Scientist: How can a binder cover exposed aromatic rings while satisfying the charged groups around them? That is the problem at this largely helical site on a cytochrome c oxidase subunit from Pancrustacea.

The target sequence: MSAYKLETAPFDPRFPNQNVTRYCYQSYIDFHRCQKKRGEDFAPCNYFQKVYKSMCPNAWVEKWDEQRDNGTFPGRI

The starting nanobody: QLQLVETGGGLVKPGGSLRLSCVVSGFSLEDYIMAWVRQAPGKELEWVSTIASFVDTEYYEDSVRGRFTISTDNAKNTLYLQMSSLKPEDTAVYYCARILYDSTTYEIDFDPWGQGTQVTVSS

The predicted pose of the binder on its target:
Amino acid sequence: MSAYKLETAPFDPRFPNQNVTRYCYQSYIDFHRCQKKRGEDFAPCNYFQKVYKSMCPNAWVEKWDEQRDNGTFPGRI
Amino acid sequence: QLQLVETGGGLVKPGGSLRLSCVVSGFSLEDYIMAWVRQAPGKELEWVSTIASFVDTEYYEDSVRGRFTISTDNAKNTLYLQMSSLKPEDTAVYYCARILYDSTTYEIDFDPWGQGTQVTVSS
Repeated sequence: MSAYKLETAPFDPRFPNQNVTRYCYQSYIDFHRCQKKRGEDFAPCNYFQKVYKSMCPNAWVEKWDEQRDNGTFPGRI
Repeated sequence: QLQLVETGGGLVKPGGSLRLSCVVSGFSLEDYIMAWVRQAPGKELEWVSTIASFVDTEYYEDSVRGRFTISTDNAKNTLYLQMSSLKPEDTAVYYCARILYDSTTYEIDFDPWGQGTQVTVSS
């Protein structure tokens, strides 16, 4: 039996309901760290973008995008 | 040609420890996001942990956080799951898998999968 696509318990960025804030923030950081380390064309980075866009409130992402543009983002990238 | 082989499962008493190994062939695990998932008898698959070694980040399902540690040995192309403080509810077949993301369809999939290794936590 091939395993190249499964209908499984979801690897859903919005679970676990506890610690959504931590996963949201960590995946936001990891997207930008991934692009910095491996380049914008490194496809696995887009997994992190999917995760944080699914888990993070838009207002948080907008704030963090502004902080990165201004050089004031507190996370390590 | 792509192959994942899990080993290290077994029978262990509550509170015990096991280390699972997943030997990867056909691709370099350091270029991909890797995961452990598990399936208890009669239950749906449950995500356990994910590692993205290229950004040095590990993710854990809440019920295993603090008890399980995912890691890699990139030189051996091997993924590990160190399990401690094991509970009967951790009883399951454990699979390693590679996470694929298709940026055109925005779909996440697991390909390939291992055959699994049984972990049984019982008195």

Colleague: Every structure and outcome here is computed, not measured. Numbering is sequential along each chain, not by an antibody scheme. Each variant is compared with the parent sequence, the best design so far.

Scientist: Does the Ile99Trp variant enhance binding?

Colleague: No, it reduces predicted binding. In CDR3, Ile99 rests against target Tyr47. With tryptophan, the binder has no reliable placement, perhaps because the ring is too large.

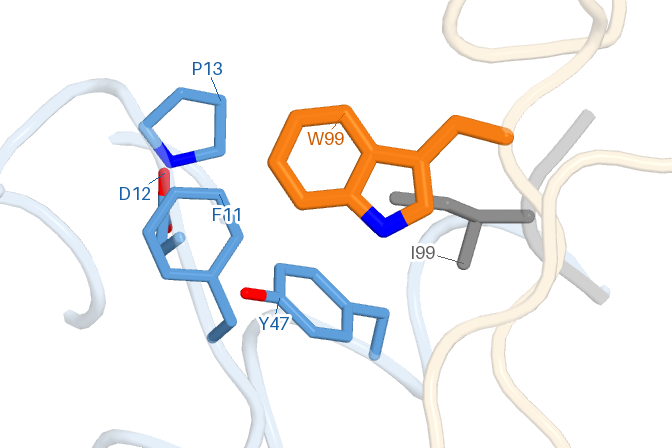
Ile99Trp near target Phe11, Pro13 and Tyr47, with the old side chain gray, the new orange and target residues blue. In every panel, a dashed line is a polar contact in that particular model; the text counts only contacts that most of the models share.

Scientist: Is Ala52Met likely to hurt the interaction?

Colleague: Yes, it is predicted to. Ala52 in CDR2 touches target Phe48, and methionine leaves the docking uncertain, suggesting little spare room.

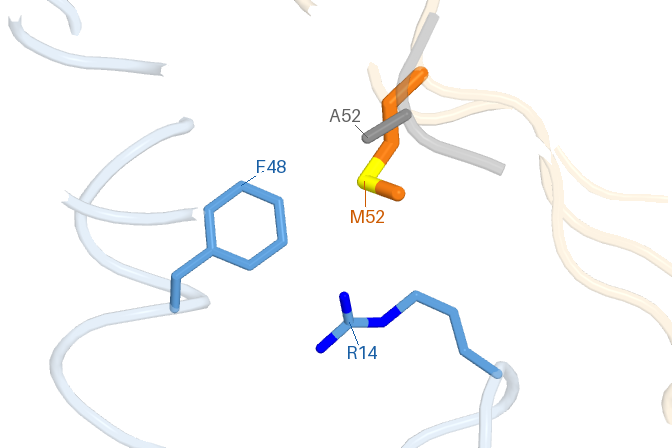
Ala52Met near target Arg14 and Phe48.

Scientist: Does Thr57Ser compromise binding?

Colleague: No, it's a predicted improvement, and it carries forward. This CDR2 residue keeps its hydrogen bond to target Asp30 and adds one to Gln26, which also bonds to the binder's Glu58 backbone. Removing the methyl may let the loop settle closer.

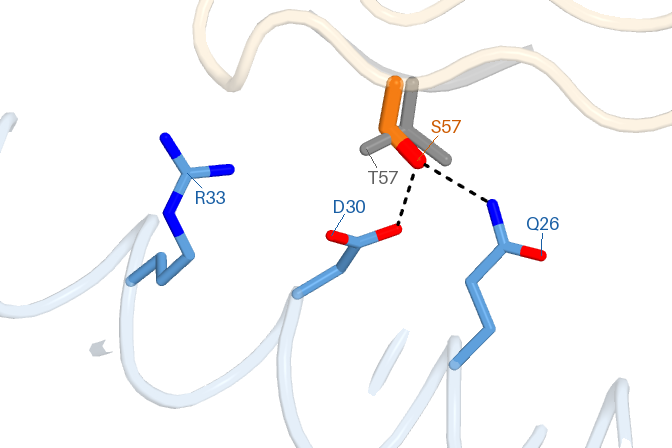
Thr57Ser near target Gln26, Asp30 and Arg33.

Scientist: Is the interaction likely to be reinforced by Tyr59Leu/Phe110Met/Asp111Phe?

Colleague: No, it is predicted to be severely undermined, with no dependable complex. The binder loses Tyr59, which hydrogen-bonds to target Asp30, and Phe110, which touches target Leu6. The blame can't be apportioned.

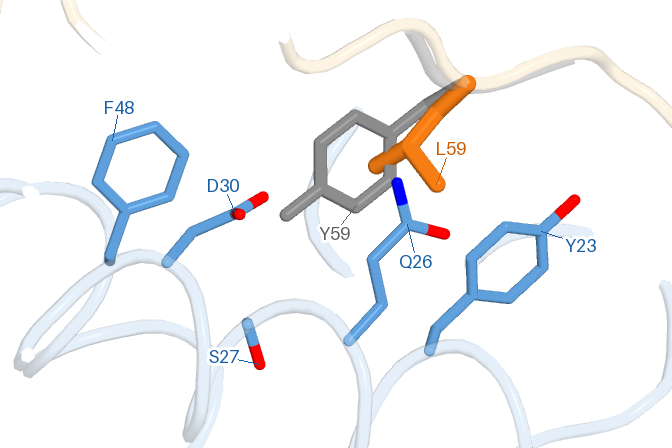
Tyr59Leu, laid onto the parent's pose, near target Tyr23, Asp30 and Phe48.

Scientist: With Val55Pro, does the binder become less sticky?

Colleague: Yes, less sticky in the model. Proline loses valine's contact with target Phe48 and its backbone hydrogen bond to Arg33. Binder Ser57 loses both its bonds too, so the rigid ring may distort CDR2.

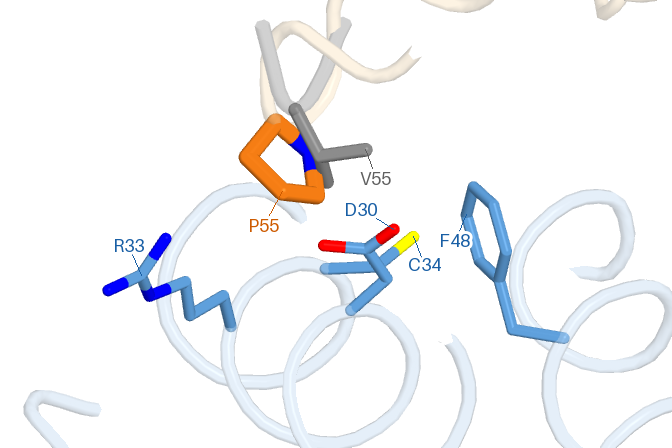
Val55Pro near target Arg33, Cys34 and Phe48.

Scientist: Is Tyr59Val a gain-of-affinity change?

Colleague: No, predicted affinity falls. This CDR2 tyrosine reaches target Tyr23, Gln26, Asp30 and Phe48. Valine, apparently too short, keeps only Tyr23.

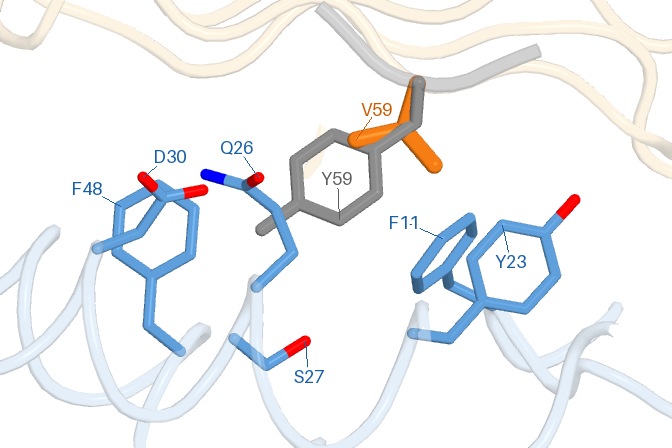
Tyr59Val near target Tyr23, Gln26, Asp30 and Phe48.

Scientist: Does Ile99Val enhance binding?

Colleague: No, predicted binding is about unaltered, so isoleucine stays. Both side chains reach target Tyr47, making the extra carbon look dispensable.

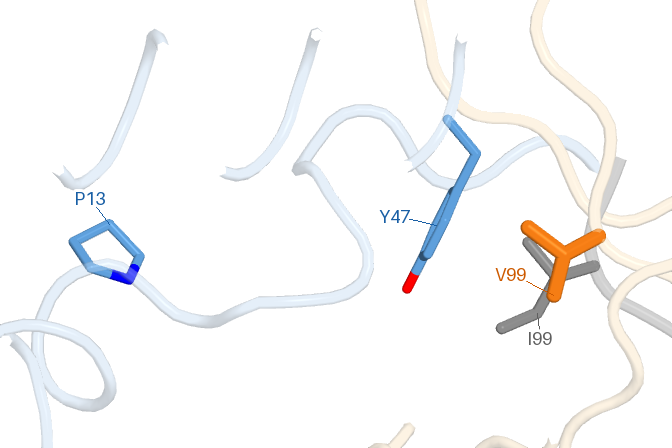
Ile99Val near target Pro13 and Tyr47.

Scientist: Is Glu30Met/Phe54Leu/Tyr59Arg likely to hurt?

Colleague: Yes, badly, by prediction, and no credible docking emerges. Binder Glu30 only grazes the target, but Phe54 nestles among target Cys34, Phe42, Pro44 and Phe48. Losing that ring together with binder Tyr59 is a plausible cause.

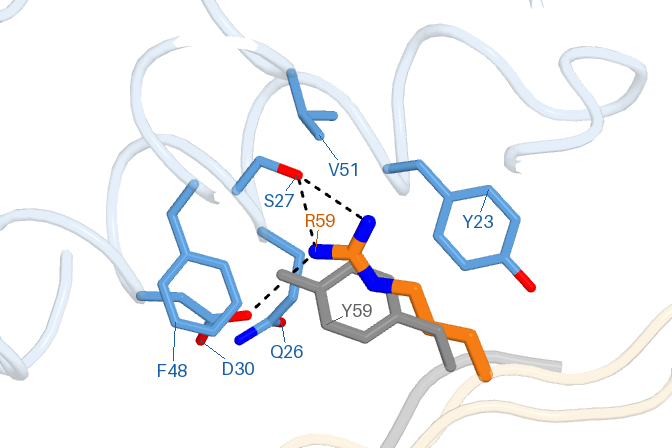
Tyr59Arg near target Tyr23, Asp30 and Phe48.

Scientist: Does Val55Ile/Asp111Val compromise binding?

Colleague: No, it improves modelled binding and becomes the parent sequence. Ile55 keeps valine's contacts with target Asp30, Arg33, Cys34 and Phe48, while Val111 in CDR3 meets target Ala3. Added nonpolar surface at either position could explain the gain.

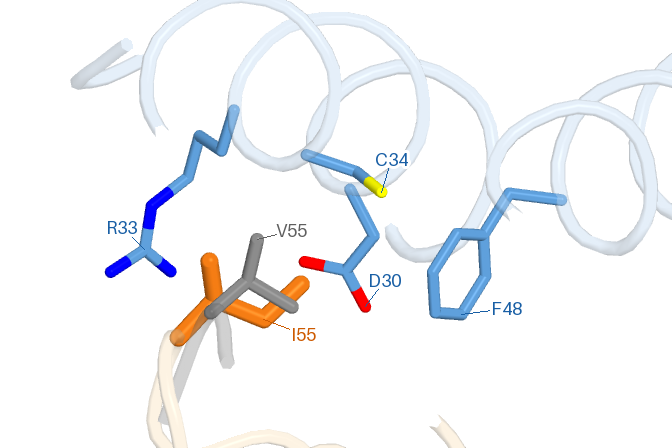
Val55Ile near target Asp30, Arg33, Cys34 and Phe48.

Scientist: Is the interaction likely to be reinforced by Thr50Phe/Ile55Trp/Ser57Tyr?

Colleague: No, it is expected to be greatly undermined, and the binder's placement is unresolved. Three large rings probably crowd CDR2. They also replace the hydroxyls that bond to target Tyr47, Gln26 and Asp30.

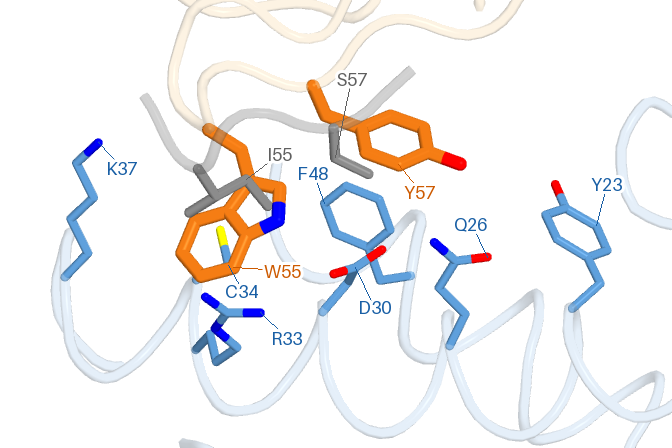
Ile55Trp/Ser57Tyr near target Gln26, Asp30, Arg33 and Phe48.

Scientist: With Ser57Ile/Tyr106Ser, does the binder become less sticky?

Colleague: Yes, that is the prediction. Binder position 106 keeps its backbone bond to target Lys50. Ile57 touches target Gln26 and Asp30 without serine's hydrogen bonds, which seems the likelier cost.

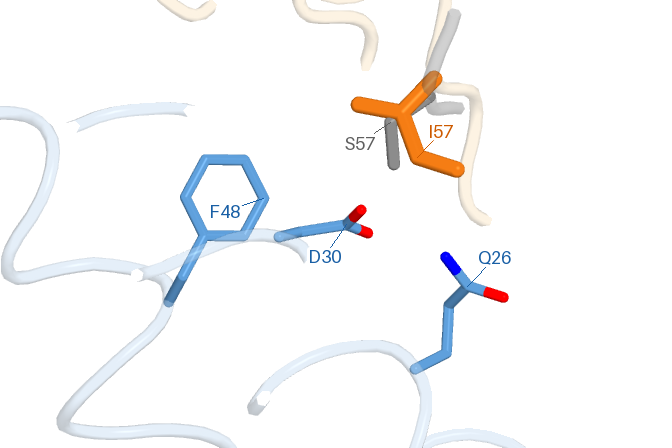
Ser57Ile near target Gln26, Asp30 and Phe48.

Scientist: Is Tyr32Arg/Tyr101Phe/Phe110Leu a gain-of-affinity variant?

Colleague: No, computed affinity drops. The binder shifts, and its Phe101 finds a broader patch including target Tyr23, Val51 and Met55. But binder position 32 loses target Phe42, and position 110 loses its backbone bond to target Tyr4. Those losses may outweigh the new packing.

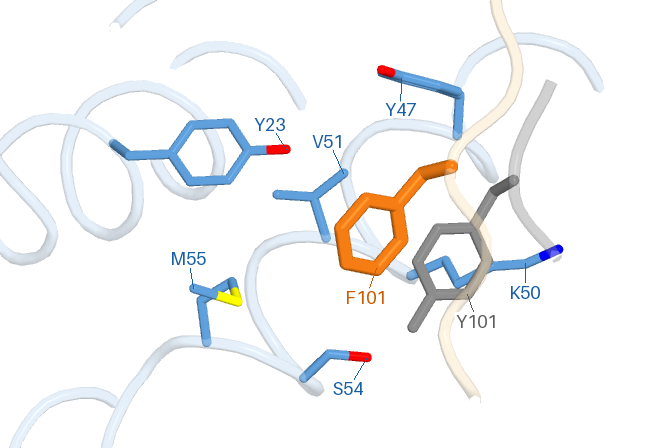
Tyr101Phe near target Tyr23, Val51 and Met55, with the old binder laid onto the new pose.

Scientist: Does Tyr106Asp enhance binding?

Colleague: No, predicted binding is much the same, and the parent sequence stands. A salt bridge to target Lys50 replaces a backbone bond, but the binder shifts and trades contacts elsewhere, possibly cancelling any benefit.

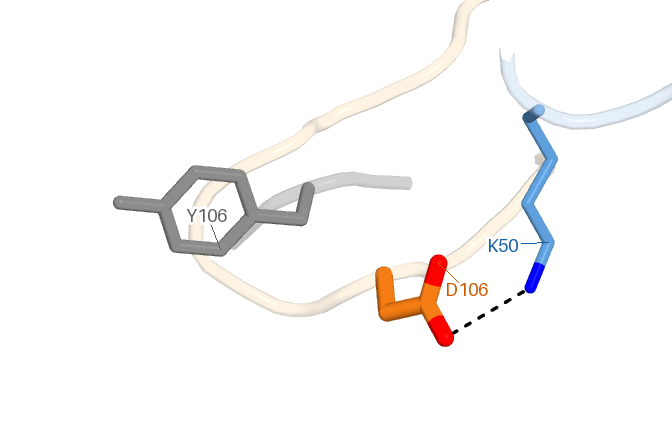
Tyr106Asp beside target Lys50.

Scientist: Is Tyr106Asp/Asp109Tyr/Val111Asp likely to hurt?

Colleague: No, it is predicted to help, and all three changes are kept. In a shifted pose, Asp106 pairs with target Lys50, Tyr109 lies against target Glu7, and the restored Asp111 pairs with target Lys5. CDR3's acids seem better placed, although Asp106 alone is not enough.

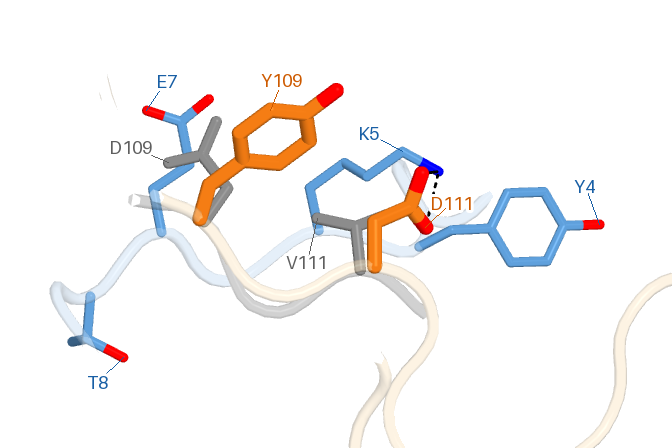
Asp109Tyr/Val111Asp near target Lys5 and Glu7, with the old binder laid onto the new pose.

Scientist: Does Tyr59Phe compromise binding?

Colleague: Yes, it compromises predicted binding. The ring still meets target Tyr23 and Gln26, but loses Phe48 and the hydrogen bond to Asp30. Nearby hydrogen bonds go too, suggesting that the hydroxyl steadies a network.

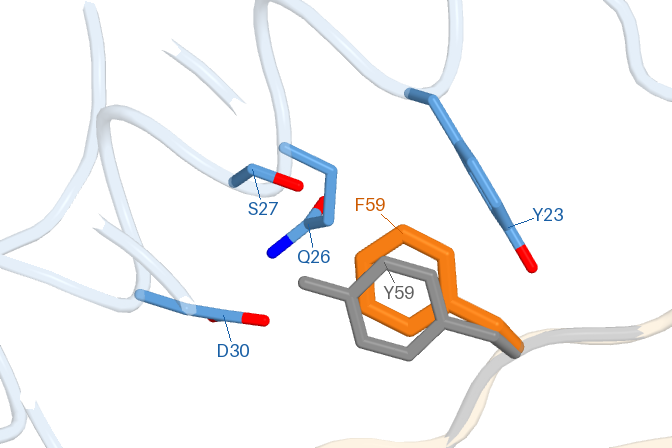
Tyr59Phe near target Tyr23, Gln26 and Asp30, with the old binder laid onto the new pose.

Scientist: Is the interaction likely to be reinforced by Ser57Val/Asp106Ile/Glu107Ala?

Colleague: No, it is far weaker in the model. The binder moves, losing serine's bonds to target Gln26 and Asp30 and the salt bridge to Lys50. Relieving repulsion between binder Glu107 and target Glu7 apparently cannot compensate.

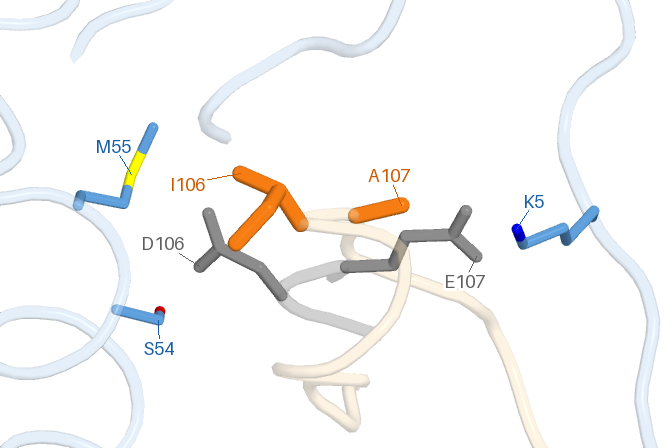
Asp106Ile/Glu107Ala near target Lys5, Ser54 and Met55, with the old binder laid onto the new pose.

Scientist: With Tyr109Phe, does the binder become less sticky?

Colleague: No, it is predicted to be about equally sticky, so tyrosine remains. Phenylalanine gives up target Glu7 and only brushes Ala3 through Leu6, so the Glu7 contact seems to contribute little.

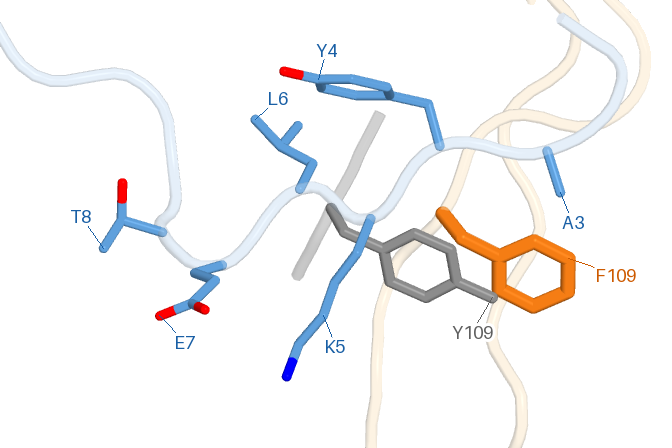
Tyr109Phe near target Ala3 through Thr8.

Scientist: Is Tyr32Asn a gain-of-affinity change?

Colleague: Yes, predicted affinity improves, and the change is kept. Neither side chain at this CDR1 position steadily touches the target. Binder Glu30 gains a backbone hydrogen bond to target Arg38, but the contacts offer no direct explanation.

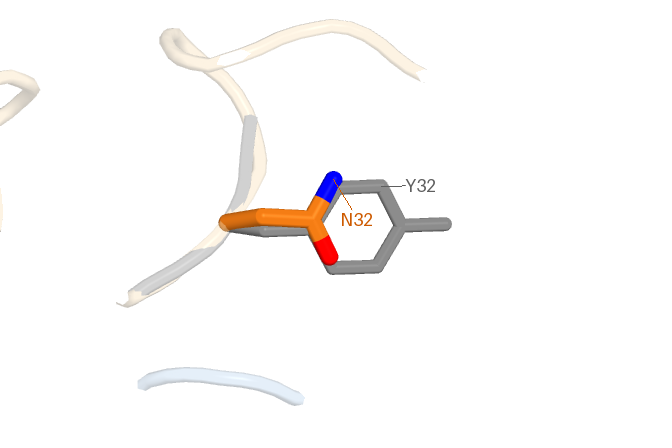
Tyr32Asn, with no target residue close enough to draw.

Scientist: Which design ranks best overall?

Colleague: The one carrying Tyr32Asn/Val55Ile/Thr57Ser/Tyr106Asp/Asp109Tyr. It ranks far above the start, with a confidently predicted interface.

Its sequence: QLQLVETGGGLVKPGGSLRLSCVVSGFSLEDNIMAWVRQAPGKELEWVSTIASFIDSEYYEDSVRGRFTISTDNAKNTLYLQMSSLKPEDTAVYYCARILYDSTTDEIYFDPWGQGTQVTVSS

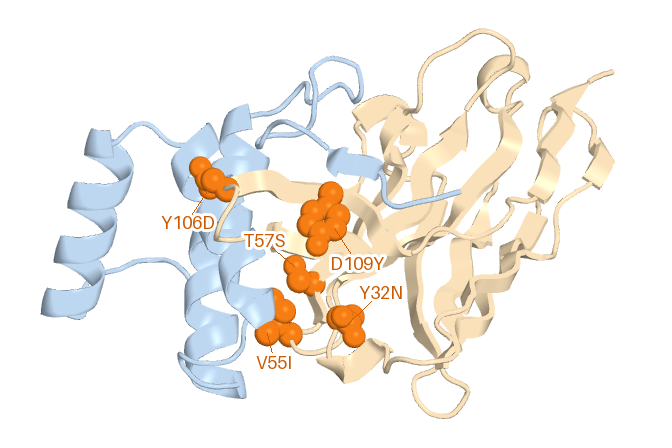
The final complex, target pale blue and binder pale orange, with side chains that differ from the start as orange spheres.

Scientist: What does this target want from a binder?

Colleague: The predictions favor a closely fitted CDR2. Small Ala52, aromatic Phe54 and branched Ile55 surround target Phe48. Beside them, Ser57 and Tyr59 offer hydroxyls to target Asp30, and position 59 does best with both ring and hydroxyl.

In CDR3, they favor isoleucine or valine at 99 against target Tyr47, and acids near the target's lysines. In the final model, binder Asp106 pairs with Lys50, and binder Glu107 takes over Lys5. Binder Ile108 and Phe110 add packing and backbone bonds to target Leu6 and Tyr4.

The predictions argue against bulk at binder positions 52 and 99, proline at 55, several large rings added to CDR2 together, and exchanging polar partners for hydrophobic side chains.